# Substitutions in a minibinder against a DUF2188 protein

The target is a DUF2188 domain-containing protein from *Lactobacillus*.

Target sequence: MGKAEVTKNVWVTTHGDKWAVKIAGSDKISKTFDRKPDALEYAKRLAQKEKTELISQKRNGRINLKNSYGHDSPKAAG

Starting binder: SEEESEEEVAEYYRDVVDEVGASLVERRGMSPSEARALVRRILRENDSEEDILAEFRRYISNQSDLNMAMVLLDDYMDARAEAAAAAQ

Modelled complex:
Amino acid sequence: MGKAEVTKNVWVTTHGDKWAVKIAGSDKISKTFDRKPDALEYAKRLAQKEKTELISQKRNGRINLKNSYGHDSPKAAG
Amino acid sequence: SEEESEEEVAEYYRDVVDEVGASLVERRGMSPSEARALVRRILRENDSEEDILAEFRRYISNQSDLNMAMVLLDDYMDARAEAAAAAQ
Repeated sequence: MGKAEVTKNVWVTTHGDKWAVKIAGSDKISKTFDRKPDALEYAKRLAQKEKTELISQKRNGRINLKNSYGHDSPKAAG
Repeated sequence: SEEESEEEVAEYYRDVVDEVGASLVERRGMSPSEARALVRRILRENDSEEDILAEFRRYISNQSDLNMAMVLLDDYMDARAEAAAAAQ
């Protein structure tokens, strides 16, 4: 019995005065960028690869982007 | 604060100009300075997000470029509105 890793959403959030790309469920920031467009492009490529959602926040915490590149996650085995 | 709001507006404004401008350079062969000047003019001459997007759509046909422009414009328009409210 094994667990398949579920496809996890990719977030673009603030990190200090920079933008961070994070994968949901990870403790670590995947990468940081000075400018939001660069973070968005990196996060888009990750979300496409993982067939999951790209979610982007404004600096005030509100979400203003939610793009899906594939909704079906591999089923995790218990 | 009002100063933090204005810094946010400036950051987003720069992102819109740079990213839409880069699309014009890459796809339409404009010089960087001509591209940035066009984007600044569009932002200056149109007050509503709808009118600005209509102008962007006249020049941007690549859907990925347009999607980026729309997100960044939304950020910019929100920051601009928040800065105006903070100044009142």

All structures and binding outcomes here come from a computer model of the interface; none is measured.

## The nonpolar patch and the Arg59 edge

The first variant has threonine in place of Tyr12 and isoleucine in place of Met68, and is predicted to be tolerated, without gain. Binder position 12 loses its packing against target Trp19. Ile68 keeps target Leu40 but trades Pro37 for Lys44, while binder Leu72 also reaches Leu40, so repacking may offset the loss. The starting design is retained.

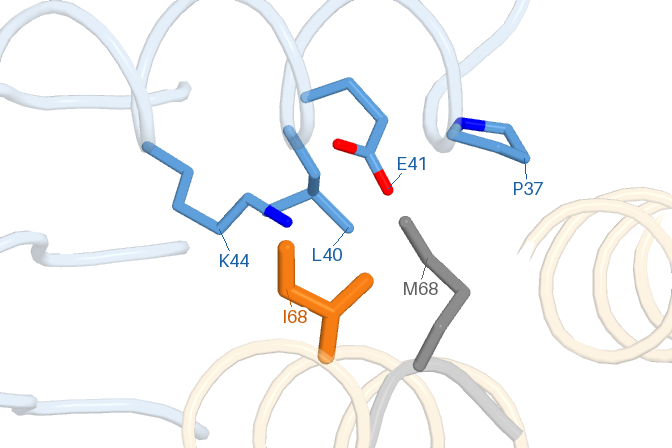
Isoleucine (orange, new) in place of Met68 (gray, old), with target Pro37, Leu40, Glu41 and Lys44 (blue). Here and below, any dashes link polar atoms that lie close in one sampled model; the text goes by what most predictions agree on, which may be fewer bonds.

With leucine in place of Glu8 and glutamate in place of Gln63, the modelled interface improves. Leu8 lies against target Arg59, as the glutamate did, and may better suit the hydrocarbon stem of that arginine. Binder position 63, previously without a lasting contact, now grazes target Lys75. Either substitution could be responsible, and both are carried forward.

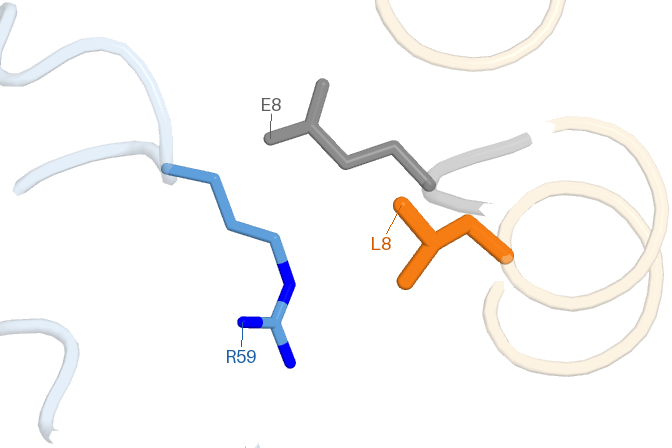
Leucine in place of Glu8, beside target Arg59.

Isoleucine in place of Tyr12, with aspartate in place of Glu19, is computed to be unfavorable. In the best design so far, Tyr12 rests on target Trp19 and hydrogen bonds to target Arg59. Isoleucine has neither ring nor hydroxyl and only brushes the arginine, while the shorter Asp19 loses target Pro37. Neither substitution is kept.

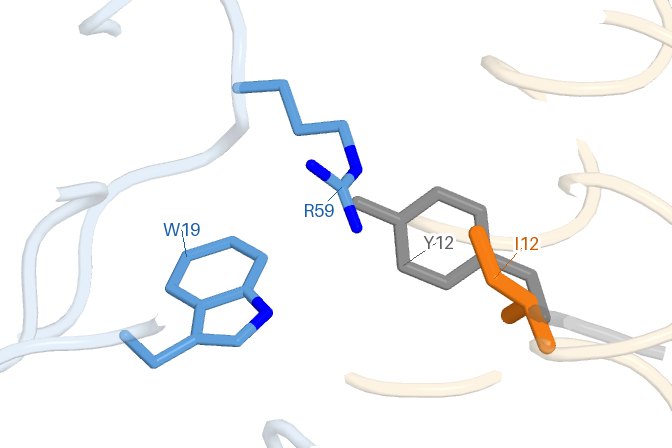
Isoleucine in place of Tyr12, with target Trp19 and Arg59.

## Helix 4 and its neighbors on helix 1

Glutamine in place of Leu8 and lysine in place of Val71 are predicted to be severely damaging, and are discarded. Leu8 lay against target Arg59, and Val71 against target Asn64 and Leu65. The variant cannot be placed reliably, so its contacts are unknown. A long, charged lysine plausibly fits poorly where a compact valine sat.

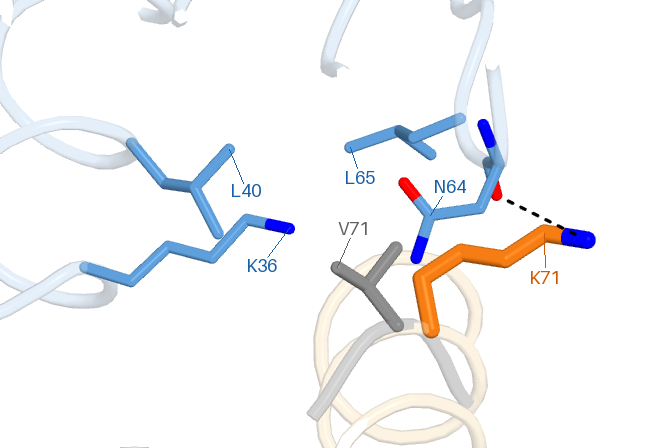
Lysine in place of Val71, with target Lys36, Leu40, Asn64 and Leu65.

For leucine in place of Asp74 and glutamine in place of Asp75, the predicted effect is strongly negative. In the best design so far, these aspartates form salt bridges with target Lys58 and Lys36, respectively, and both hydrogen bond to target Asn64. No dependable binding geometry emerges, probably because neutral side chains leave the lysines without countercharges. The aspartates stay.

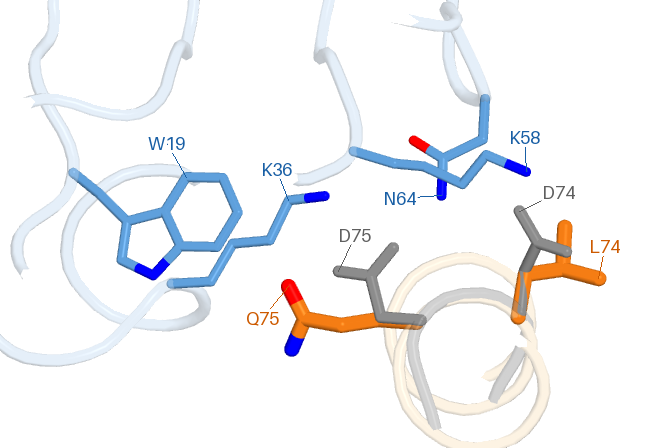
Leucine in place of Asp74 and glutamine in place of Asp75, overlaid on the earlier pose with target Lys36, Lys58 and Asn64.

A variant with isoleucine in place of Glu19 and proline in place of Asp78 is expected to be a much weaker binder, and is dropped. Glu19 touched target Pro37, and Asp78 paired with target Lys58; the new arrangement is uncertain. Proline removes a charge and, lacking a backbone amide hydrogen, may also disturb the binder's helix 4.

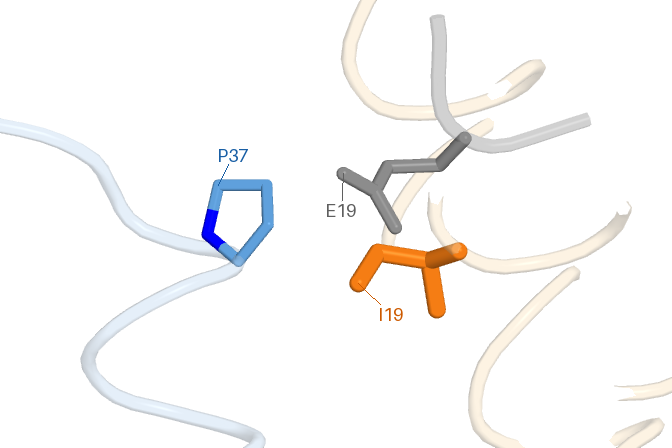
Isoleucine in place of Glu19, near target Pro37.

With glutamine in place of Glu63 and glycine in place of Asp75, the modelled interface deteriorates sharply, and neither is adopted. The model finds no convincing placement. Glu63 only skimmed target Lys75, so the likelier cause is Gly75, which lacks the carboxylate that engaged target Lys36 and Asn64 and is a poor helix former.

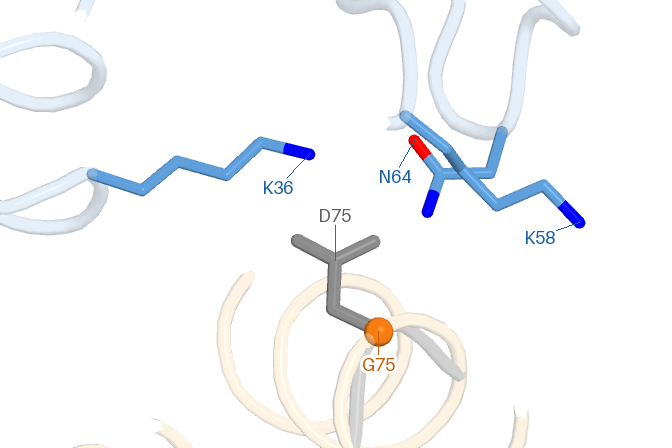
Glycine in place of Asp75, overlaid on the earlier pose with target Lys36, Lys58 and Asn64.

Glutamine in place of Glu11 and glycine in place of Asp74 have a negative predicted effect. Binder position 11 keeps a faint contact with target Asp34 but loses one with Arg59, and binder Tyr12 loses its hydrogen bond to that arginine. Gly74 gives up target Lys58 and Asn64. Losses on either helix could explain the result, and the variant is set aside.

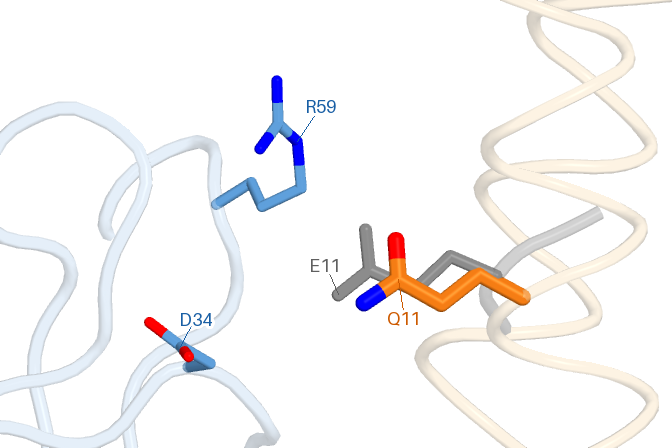
Glutamine in place of Glu11, with target Asp34 and Arg59.

Aspartate in place of Arg14, with phenylalanine in place of Asp78, is computed to be highly unfavorable and is not kept. Arg14 had only a glancing contact with target Arg35, where an acid might seem suitable, but phenylalanine cannot replace the salt bridge to target Lys58. The new contacts are unresolved. Both variants lacking Asp78 fare very poorly, suggesting that its charge matters.

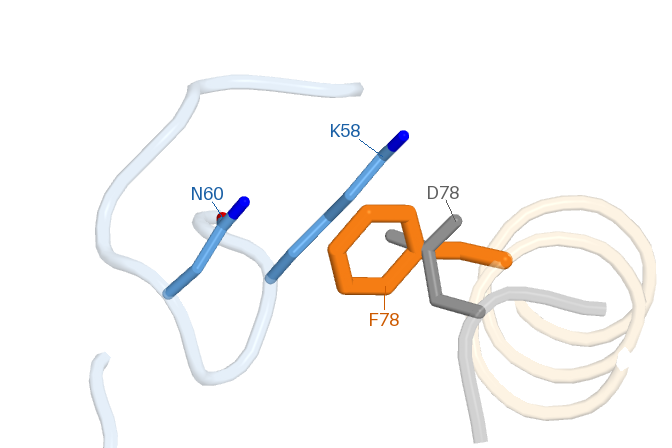
Phenylalanine in place of Asp78, with target Lys58 and Asn60.

## The strand around target Asn64

Histidine in place of Tyr12 and threonine in place of Val71 are predicted to be advantageous. His12 keeps the hydrogen bond to target Arg59 while giving up Trp19. Threonine, similar to valine in size, still lies against target Asn64 and Leu65, and a backbone hydrogen bond to Asn64 appears. Binder Leu72 also gains target Lys36. A closer fit of helix 4 may contribute, though the substitutions cannot be separated. This becomes the best design so far.

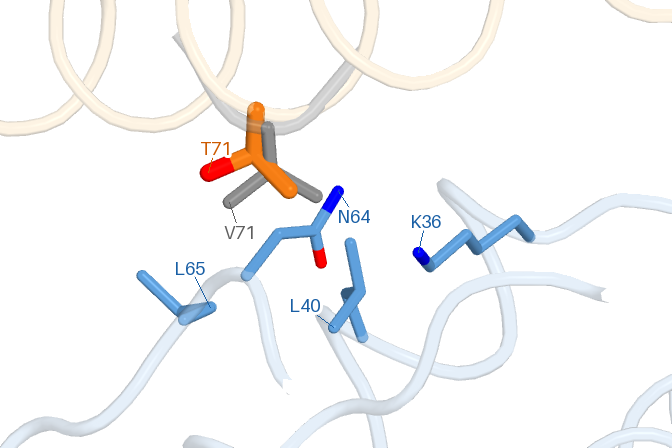
Threonine in place of Val71, with target Lys36, Leu40, Asn64 and Leu65.

Tyrosine in place of Ser64 and arginine in place of Thr71 make the modelled interface deteriorate greatly. Binder Ser64 hydrogen bonded to target Lys44, and Thr71 sat against the target's strand. The variant has no trustworthy docked position, perhaps because bulky side chains hold the surfaces apart or arginine repels nearby target lysines. It is discarded.

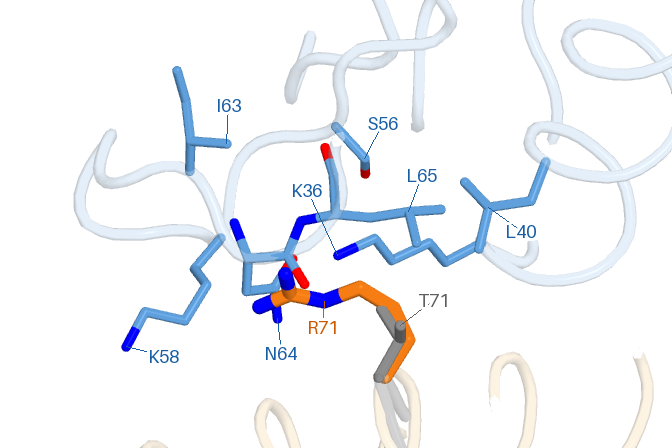
Arginine in place of Thr71, overlaid on the earlier pose with target Lys36, Lys58, Asn64 and Leu65.

Serine in place of Asn62, with isoleucine in place of Met68, is computed to be neutral. Binder position 62, in a loop, has no persistent target contact in either form. Position 68 shifts from target Leu40 to Leu65, and binder Ser64 gains hydrogen bonds to target Asn67. This patch seems to accept either nonpolar side chain. The best design so far is unchanged.

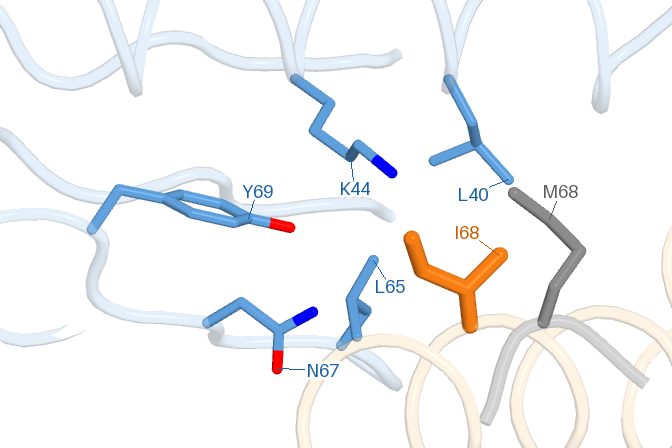
Isoleucine in place of Met68, with target Leu40, Lys44, Leu65, Asn67 and Tyr69.

With isoleucine in place of Thr71 and glutamate in place of Asp75, the design is expected to be a weaker binder. Ile71 leaves target Asn64 and Leu65 for Leu40 and Ser56. Glu75 preserves the salt bridge to target Lys36 but hydrogen bonds to the Arg59 backbone instead of Asn64. Both larger residues thus lose Asn64, suggesting that size matters as well as charge. Neither is retained.

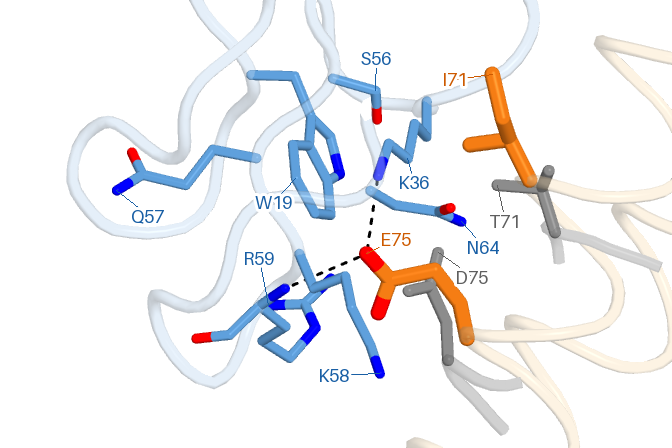
Isoleucine in place of Thr71 and glutamate in place of Asp75, with target Lys36, Ser56, Arg59 and Asn64.

## Helix 1 and binder position 71

Valine in place of Glu11 and leucine in place of His12 have a strongly negative predicted effect. In the best design so far, Glu11 forms a salt bridge with target Arg59 and His12 hydrogen bonds to it. Neither replacement holds any target contact, which probably leaves the arginine's charged tip without partners. The pair is dropped.

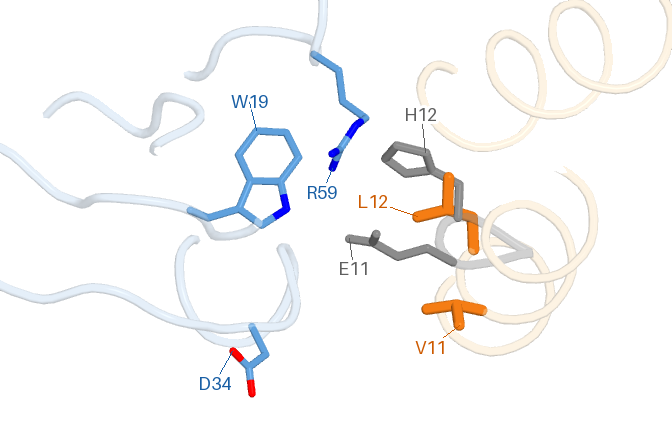
Valine in place of Glu11 and leucine in place of His12, with target Trp19, Asp34 and Arg59.

Leucine in place of Glu11 and alanine in place of His12 are predicted to be damaging, and are not kept. The same polar links to target Arg59 vanish, while binder Met68 gains target Glu41. This supports a role for those links, although the contacts do not clearly explain why the penalty is smaller here.

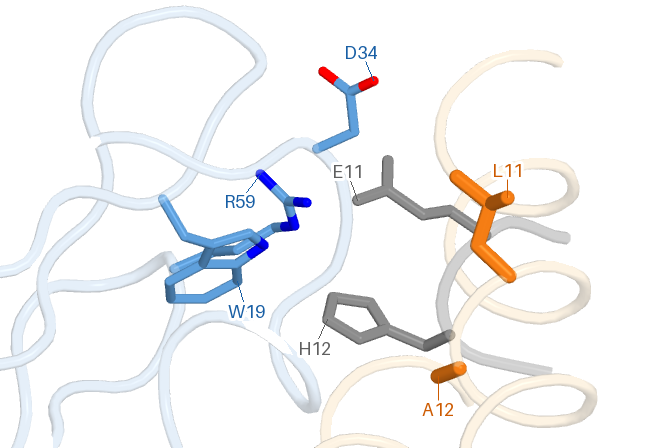
Leucine in place of Glu11 and alanine in place of His12, with target Trp19, Asp34 and Arg59.

Tyrosine in place of Glu19, with alanine in place of Thr71, is computed to be favorable, and both are adopted. Glu19 by now only grazed target Pro37, and Tyr19 has no stable contact. Ala71 loses target Leu65 but keeps the packing and backbone hydrogen bond with Asn64, so that bond needs no threonine hydroxyl. Binder Ser64 gains hydrogen bonds to target Asn67, and binder Met68 reaches target Leu54. Alanine may let the helix settle closer, though Tyr19 could also contribute.

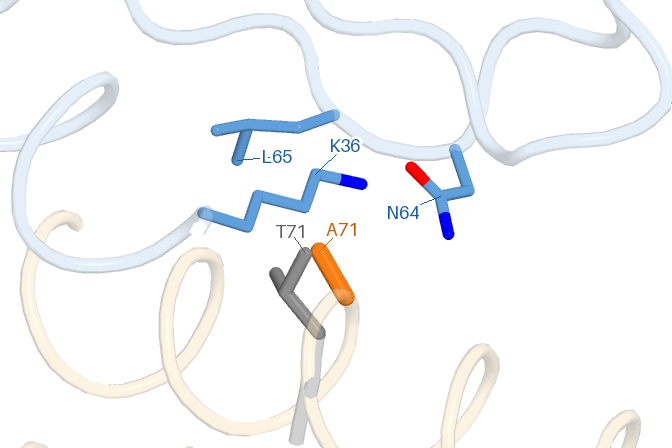
Alanine in place of Thr71, with target Lys36, Asn64 and Leu65.

## The whole interface

The best design overall carries Leu8, His12, Tyr19, Glu63 and Ala71, and is expected to be a much stronger binder than the starting design.

Final binder: SEEESEELVAEHYRDVVDYVGASLVERRGMSPSEARALVRRILRENDSEEDILAEFRRYISNESDLNMAMALLDDYMDARAEAAAAAQ

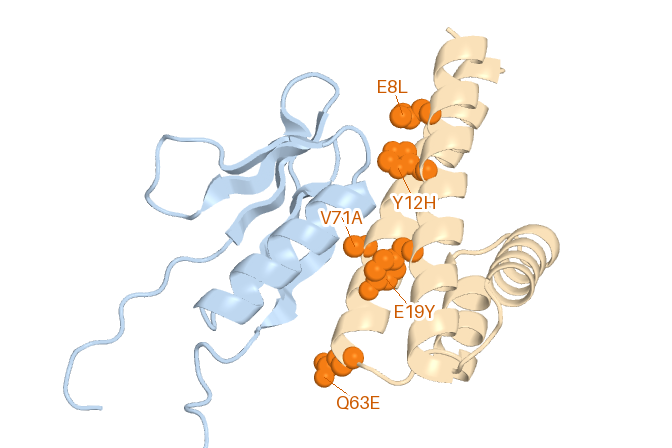
The final complex, with the target pale blue, the binder pale orange and the side chains that differ from the start as orange spheres.

Because substitutions come in pairs, preferences at single positions are inferences. The predictions favor an acidic face on the binder's helix 4: Asp74 and Asp78 pair with target Lys58, Asp75 pairs with target Lys36, and Asp74 and Asp75 also hydrogen bond to target Asn64. Beside them, a small, uncharged residue suits position 71. Nonpolar side chains at binder positions 68 and 72 cover the patch around target Pro37, Leu40 and Leu54, while binder Ser64 hydrogen bonds to target Asn67 and Tyr69.

On helix 1, the predictions favor surrounding target Arg59 with leucine at position 8, an acid at 11 and a hydrogen-bonding side chain at 12. Binder Asp15 and Asp18 pair with target Arg35, although no variant tests them. Contact with target Trp19 appears dispensable.

The changes to avoid, according to the predictions, are removing the helix 4 aspartates, putting glycine or proline in their places, making positions 11 and 12 both nonpolar, and placing a large or positively charged side chain at position 71.